An aspartate, flanked by a lysine and a leucine, sits in an arginine-bordered loop on the target, a nucleotidyl transferase AbiEii/AbiGii toxin family protein from Lacticaseibacillus. The binder is an antibody Fv. All structures and binding outcomes here are computed, not measured.

Target: MVMAYNVETILAEKLESMVARKDLNTRLKDYYDLYLFDKVQIQNINSKTLKAALLATAKLRGTEGSLSSYTATIETLRTDTTLRSLWLKYQERNEYARGIEYAATCDAALDLVNAIGLP

Starting Fv: VH: QVQLVESGGGVVQPGRSLRLSCAASGFTFSNYGMHWVRQAPGKGLEWVAIIRFDGSEKYYADSVKGRFTISRDNSKNTLHLQMNSLRAEDTAIYYCARGKNGKSLYGGALAMDVWGQGTTVTVSS VL: QSVLTQPPSVSEAPRQRVTISCSGSSSNIEGHLVNWYQQFPGKAPKLLIYYDDDRASGVSDRFSGSKSGTSASLAISGLQSEDEAYYYCAAIDDSLNGGVFGGGTKLTVL

Structure prediction before any mutation:
Amino acid sequence: MVMAYNVETILAEKLESMVARKDLNTRLKDYYDLYLFDKVQIQNINSKTLKAALLATAKLRGTEGSLSSYTATIETLRTDTTLRSLWLKYQERNEYARGIEYAATCDAALDLVNAIGLP
Amino acid sequence: QVQLVESGGGVVQPGRSLRLSCAASGFTFSNYGMHWVRQAPGKGLEWVAIIRFDGSEKYYADSVKGRFTISRDNSKNTLHLQMNSLRAEDTAIYYCARGKNGKSLYGGALAMDVWGQGTTVTVSS
Amino acid sequence: QSVLTQPPSVSEAPRQRVTISCSGSSSNIEGHLVNWYQQFPGKAPKLLIYYDDDRASGVSDRFSGSKSGTSASLAISGLQSEDEAYYYCAAIDDSLNGGVFGGGTKLTVL
């Protein structure tokens, strides 16, 4: 059986990676993608499906212990000055991201987490 | 002047333990993530471990996971590496290094802007 | 053998330009930031380039970094005998869940 990748699975993997990789997470494209889907395409995202995909991803990767701290972790990321500086560099290279504040990418991740209701 | 000074290296037999220390000065130690990097004789650099500025998160290379423990004492401006179950392949110069990121959760991008001179560990029968 | 591949050595004449390559994958170079270190024999490494292309404090603008896809490059222009050293690329790797260095490149100035 071949499992089709859907947008909720993709977002779940990006959210899990953002939170669970903590000090190792420097994939700024994931921050942009979370922003894009939250601000432009949230109507096309099924909250139950996203939650199920996130729980499945965390189980597969052995990171279920992080699920209760997603909000707190993203709040901490939001104020990180190093990540903000890396975001500015990402924008220099990627015109489609110019005009988006770093904090807005983190707020988008929080919106998605709030929509699915983690423990 | 910003400085890191390693100590605790020596010659030990396989299976034994050593504890390395790194004394930091000239900067606010508790604002920086810290790394251990090693270099075997005649070989390249190998990342060993990182610890967050507040000590709350630690990461290890697979080659040392379960045997080495990184720790820090921010009140004494010291970084440590407890090395247990030493093997011949652990023979190397061990450097401590400061992450460039300052007071930030994400000092783990491997941008290490201050290095010590290293301390030598030899594991030999 | 590292997941980041560098040529073991490169050489070039004084005042010329040389590039040192670092080849990786989507789990390291493409997805994460690349840093470059210079190491003279018997000395600790020195950060040259961080976050793909930013020069560290005190580093000459003759040194530059770039990245495309799964490859990164360190370029050194106006080669001088003092540039003879080992050069290492470094990045985070998702599969190793930690840091990795390339194998190192010995630069010889002819």

Numbering is sequential along each chain. Binder residues are marked HC (heavy chain) or LC (light chain); unmarked residues are the target's. Each mutant is compared with the parent sequence, the best design up to that point.

## Mutant 1

LC Asp94Glu lengthens a CDR-L3 acid that salt-bridges Arg21 and Arg27, and LC Gly98Asn replaces a glycine grazing Leu24. Predicted verdict: destabilizing for binding. No reliable pose emerges. Charge is conserved, so crowding or altered reach may be responsible.

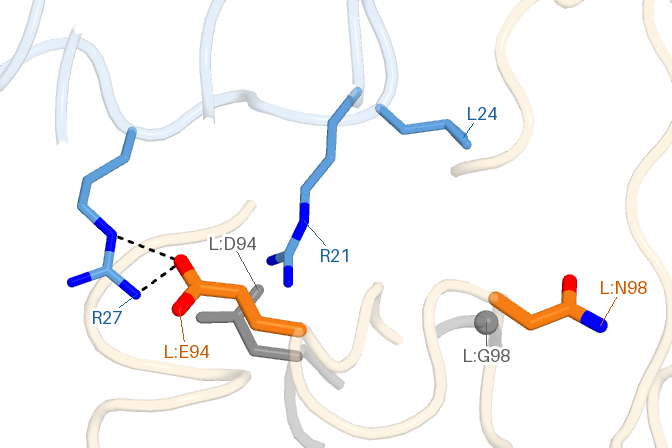
LC Asp94Glu and LC Gly98Asn near Arg21, Leu24 and Arg27, with old side chains gray, new ones orange and target residues blue. Dashes in these pictures mark polar contacts in a single prediction; the description keeps to bonds found in a majority of the models.

## Mutant 2

HC Ser104Asn replaces a hydrogen-bond partner of Asp80, and LC Asp54Asn neutralizes an acid paired with Lys89. The modelled interaction is weakened, and the binder's placement is uncertain. Losing the salt bridge is a plausible cause, though the replacements cannot be separated.

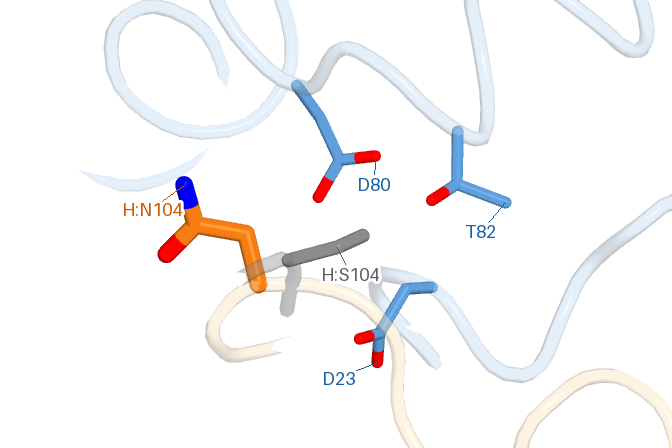
HC Ser104Asn with Asp23, Asp80 and Thr82.

## Mutant 3

LC Gly31Glu adds an acid where glycine brushes Thr26 and Arg27. LC Asp52Lys reverses a charge that lies against Arg93 and pairs with it. The model shows a loss in affinity, without a dependable pose. Lysine facing arginine probably turns attraction into repulsion.

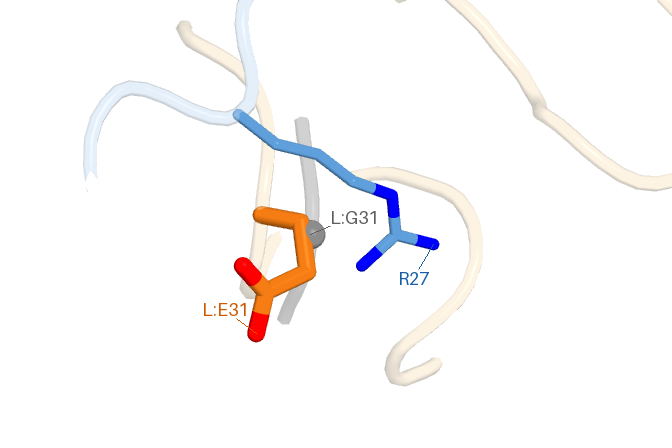
LC Gly31Glu beside Arg27.

## Mutant 4

LC Ser27Gln enlarges a residue at the fringe of Arg27, while LC Asp94Ala removes the acid bridging Arg21 and Arg27. The computed verdict is reduced binding, and the complex is poorly defined. Both mutants altering LC Asp94 fare worse, suggesting that its charge and length matter, although each carries a second replacement.

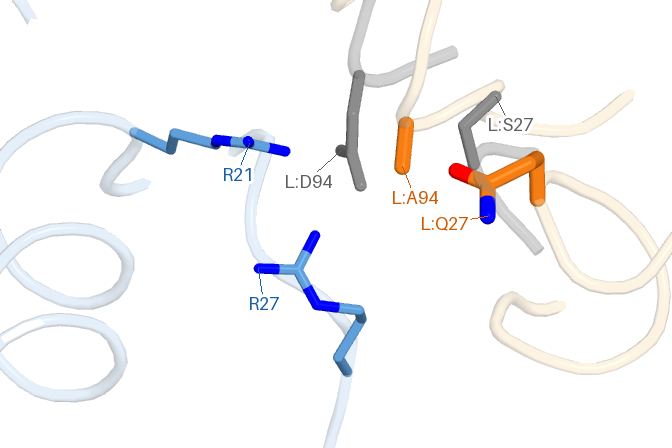
LC Asp94Ala and LC Ser27Gln with Arg21 and Arg27.

## Mutant 5

HC Tyr106Phe takes the hydroxyl off a CDR-H3 ring resting on Lys22, Asp23, Asn25 and Leu83. LC Asp54Ile makes the partner of Lys89 hydrophobic. Modelling suggests that the binder loses affinity, and no pose is convincing. As in mutant 2, Lys89 loses an acid, which may explain the decline.

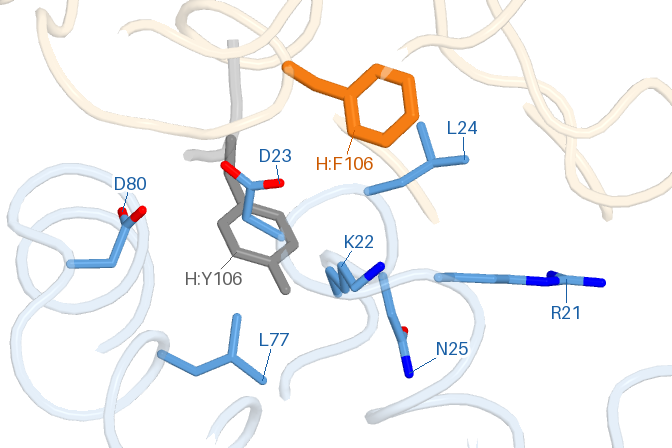
HC Tyr106Phe among Lys22, Asp23, Asn25 and Asp80.

## Mutant 6

HC Tyr59Lys replaces a CDR-H2 ring lying on Asp23 and Leu24. LC Ser26Thr adds a methyl to a residue with a backbone hydrogen bond to Arg27. In this model, the mutant appears worse at binding, with no settled pose. Lysine probably covers Leu24 poorly and brings positive charge to an already basic loop.

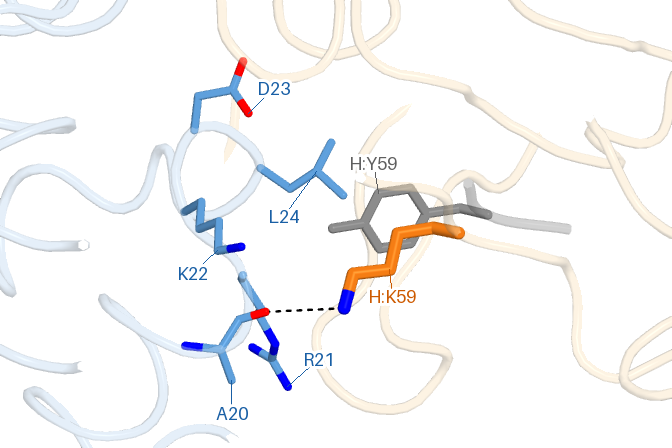
HC Tyr59Lys along the stretch from Ala20 to Leu24.

## Mutant 7

HC Tyr106Asn puts a small amide in place of the ring against Lys22, Asp23, Asn25 and Leu83. Predicted verdict: stabilizing for binding, so this becomes the parent sequence.

The asparagine packs against Asp23 and Thr82. HC Asn101 gains a hydrogen bond to Thr82, HC Leu105 reaches Asp23, and LC His32 meets Arg27. Removing the ring may let neighboring residues settle closer in this pose.

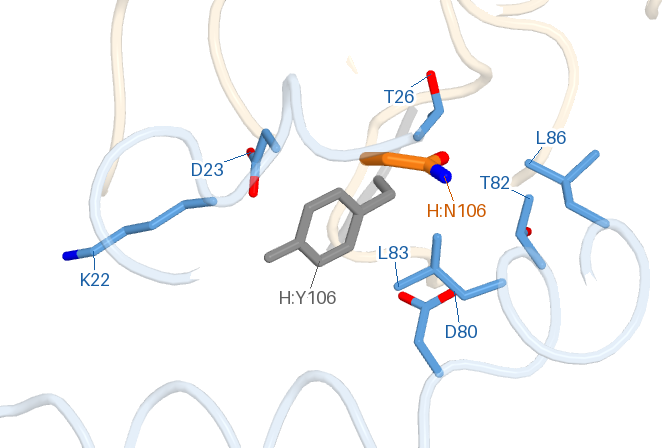
HC Tyr106Asn with Lys22, Asp23, Thr82 and Leu83.

## Mutant 8

HC Asn101Asp charges a hydrogen-bond partner of Thr82. LC Gly31Leu adds bulk at the edge of Thr26, Arg27 and Leu28, and LC Asn97Ile removes an amide bonded to Arg21. The interaction is predicted to weaken, and no trustworthy pose remains. Isoleucine cannot keep that side-chain bond, but any of these replacements could contribute.

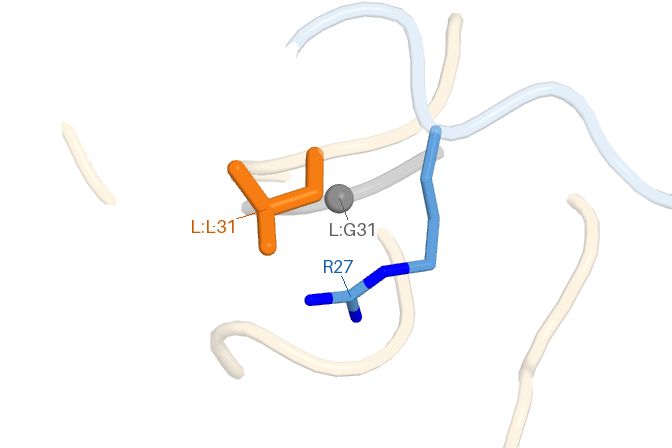
LC Gly31Leu next to Arg27.

## Mutant 9

HC Arg52Asp reverses the charge paired with Asp23, LC Ser27Gly trims a marginal contact with Arg27, and LC Asp53Ser removes the acid bridging Lys89 and Arg93. The model shows a large loss in affinity and leaves the pose unresolved. Charge pairing is probably disrupted on both chains at once.

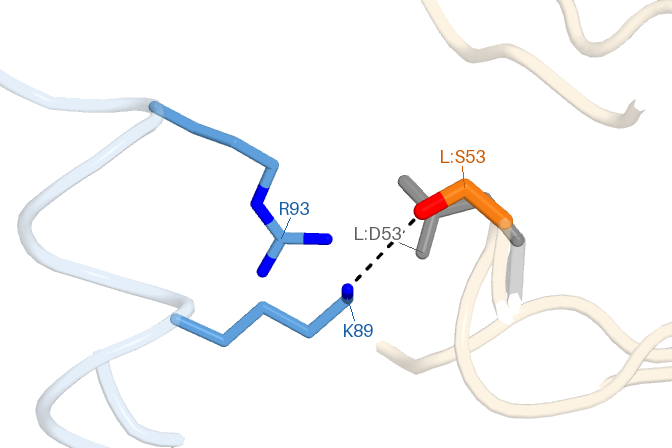
LC Asp53Ser with Lys89 and Arg93.

## Mutant 10

LC Ile92Phe puts a ring where a CDR-L3 isoleucine packs against Leu24. The computed verdict is sharply reduced binding, with no credible pose. The ring may not fit the interface as this parent sequence arranges it.

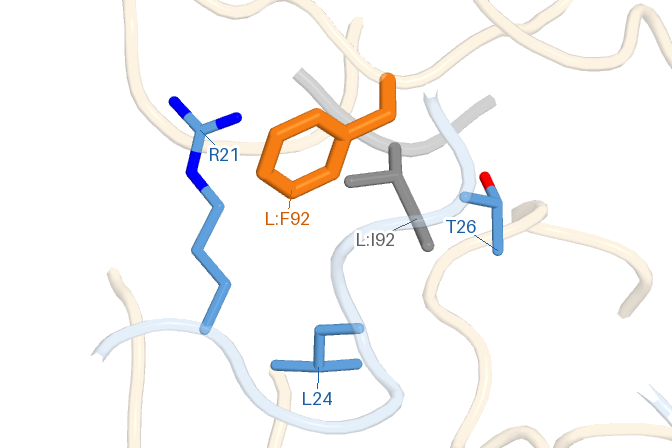
LC Ile92Phe near Arg21, Leu24 and Thr26.

## Mutant 11

HC Gly33Tyr and HC Leu110Phe enlarge residues with no consistent target contact. LC His32Asp replaces a histidine that hydrogen-bonds to Thr26 and packs against Thr26 and Arg27. Modelling suggests a gain in affinity, and all three replacements are carried forward.

The pose shifts. HC Tyr33 hydrogen-bonds to Asp23 and covers it and Leu24, LC Asp32 keeps the histidine's contacts, and HC Phe110 makes no stable contact. HC Ile50 reaches Leu24 and HC Leu105 reaches Thr81. HC Tyr59 leaves Asp23 and bonds to the Ala20 backbone, while hydrogen bonds from HC Asn101 to Thr82 and HC Ser104 to Asp80 are lost. The new tyrosine and an acid beside Arg27 are both plausible contributors.

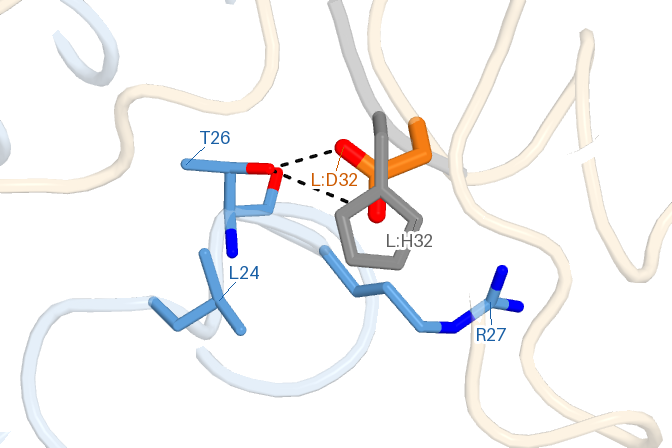
LC His32Asp with Leu24, Thr26 and Arg27.

## Mutant 12

HC Phe53Tyr adds a hydroxyl to a ring that only skims Asp23, and LC Ile92Phe again replaces the isoleucine on Leu24. In this model, the mutant appears far better at binding and becomes the parent sequence.

HC Tyr53 hydrogen-bonds to Asp23 and packs against it. LC Phe92 lies on Arg21, an arrangement that can suit a ring and a cation. The same replacement was strongly unfavorable in mutant 10, so its effect seems to depend on context: the shifted pose may make room, or the new tyrosine may outweigh a cost.

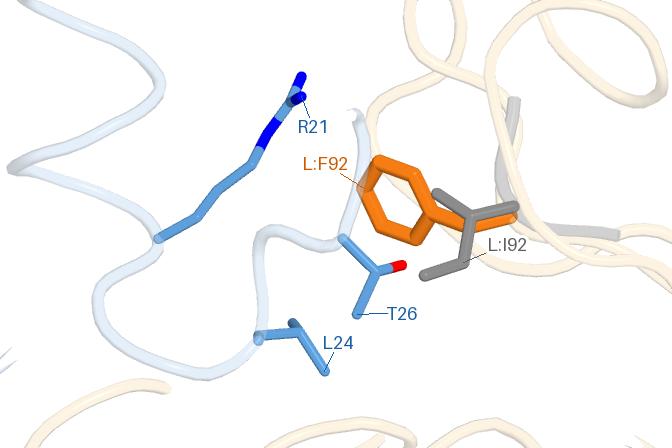
LC Ile92Phe with Arg21, Leu24 and Thr26.

## Mutant 13

HC Lys100Asp reverses a charge with no lasting target contact. LC Tyr51Val shrinks a CDR-L2 residue that rests on Leu86 and makes a backbone hydrogen bond with Lys89. Predicted verdict: stabilizing for binding, and both replacements stay.

LC Val51 packs against Leu86 and Lys89, with a backbone hydrogen bond to Arg93. HC Asp100 remains out of contact. HC Ser56 gains a hydrogen bond to Lys22, and LC Lys67 no longer sits near the like-charged Arg93, though LC Asp94 loses its salt bridge to Arg27. Valine may seat better against the helix, and a more negative binder may suit this basic site.

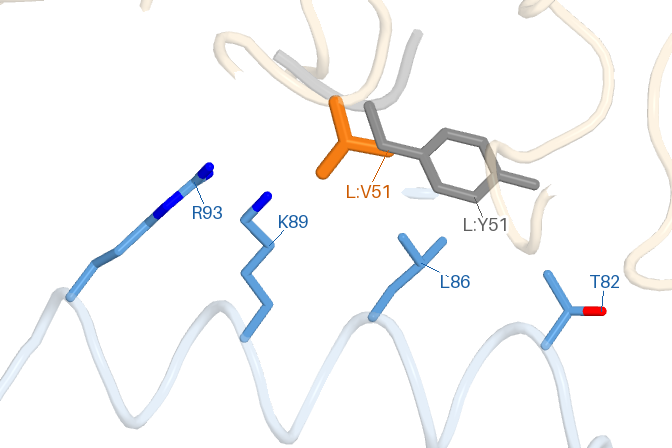
LC Tyr51Val with Leu86, Lys89 and Arg93.

## Mutant 14

HC Asn106Phe restores a ring at a position now only loosely touching Thr82, Ser85 and Leu86. The modelled interaction is roughly preserved, and the parent sequence stays. The phenylalanine packs against Thr81, Thr82 and Ser85, away from the loop the original tyrosine touched. Bulk seems tolerated in this pose but adds no clear benefit.

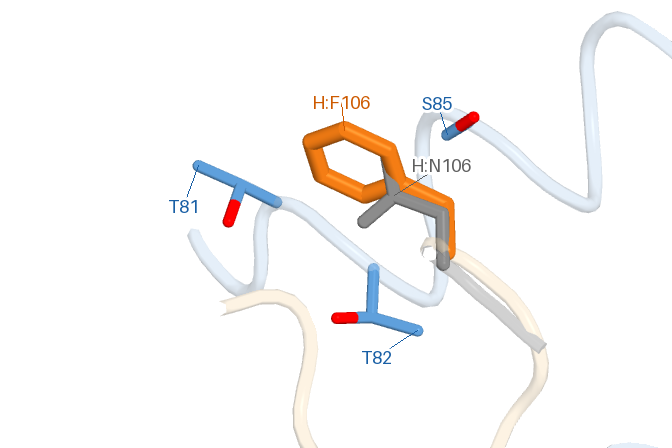
HC Asn106Phe against Thr81, Thr82 and Ser85.

## Mutant 15

HC Tyr33Met replaces a ring that covers Asp23 and Leu24 and hydrogen-bonds to Asp23 and the Leu24 backbone. HC Tyr59Leu replaces one that rests on Leu24 and bonds to the Ala20 backbone. LC Ser26Val alters a faint contact with Arg27. The model shows a loss in affinity, so none is kept.

Both HC replacements still pack against Leu24, joined by HC Ile50 and HC Ala109, and LC Val26 makes a backbone hydrogen bond with Arg27. However, the tyrosines' hydrogen bonds vanish, HC Tyr53 leaves Asp23, HC Arg52 stops packing against Lys22, and LC Asp94 nears the like-charged Asp30. Hydrophobic contact apparently cannot make up for the lost polar network.

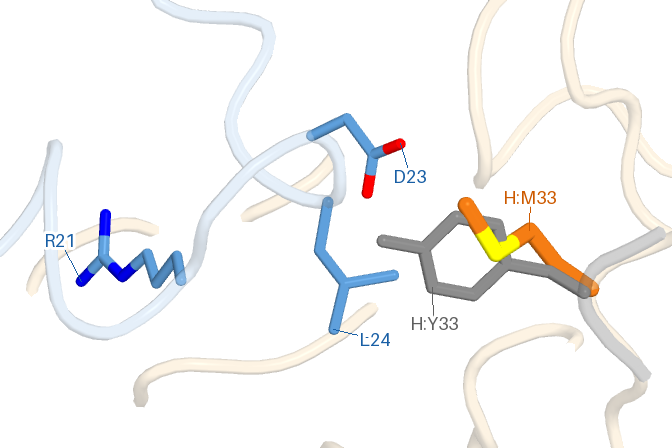
HC Tyr33Met with Arg21, Asp23 and Leu24.

## The resulting design

Mutant 13 is the best overall, with a confidently modelled interface and far better predicted binding than the start. It carries HC Gly33Tyr, HC Phe53Tyr, HC Lys100Asp, HC Tyr106Asn, HC Leu110Phe, LC His32Asp, LC Tyr51Val and LC Ile92Phe.

Final Fv: VH: QVQLVESGGGVVQPGRSLRLSCAASGFTFSNYYMHWVRQAPGKGLEWVAIIRYDGSEKYYADSVKGRFTISRDNSKNTLHLQMNSLRAEDTAIYYCARGDNGKSLNGGAFAMDVWGQGTTVTVSS VL: QSVLTQPPSVSEAPRQRVTISCSGSSSNIEGDLVNWYQQFPGKAPKLLIYVDDDRASGVSDRFSGSKSGTSASLAISGLQSEDEAYYYCAAFDDSLNGGVFGGGTKLTVL

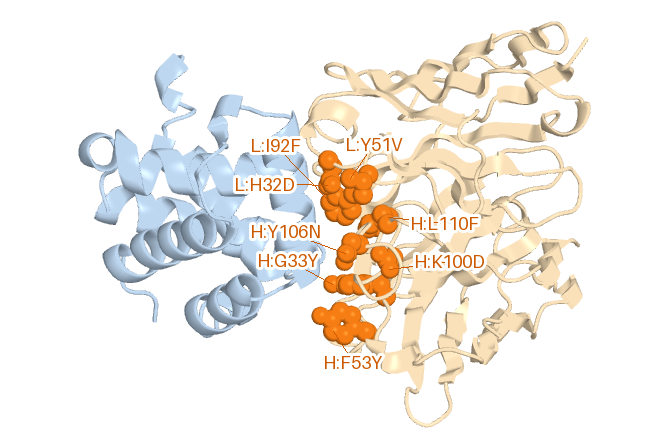
The whole final complex, with the target pale blue, the binder pale orange and side chains that differ from the start as orange spheres.

## What this target wants

The predictions favor surrounding Asp23 with a positive charge and hydroxyl-bearing rings: HC Arg52, HC Tyr33 and HC Tyr53. Leu24 takes aromatic cover from HC Tyr33, HC Tyr59 and, in the final model, HC Phe110, with the tyrosines also bonding to the target's backbone.

The basic residues are best met by acids and polar groups. HC Glu57 and HC Ser56 engage Lys22, LC Asp94 and LC Asn97 hold Arg21, and LC Asp32 sits at Thr26 and Arg27. LC Asp52, LC Asp53 and LC Asp54 face Lys89 and Arg93, while the compact, hydrophobic LC Val51 and LC Leu33 cover Leu86.

The predictions disfavor removing or reversing the paired charges and stripping the tyrosines from the loop, although this evidence comes from combined replacements. Bulk depends on context: HC position 106 needs no ring, and LC Phe92 is accommodated only alongside the heavy-chain tyrosines added around Asp23.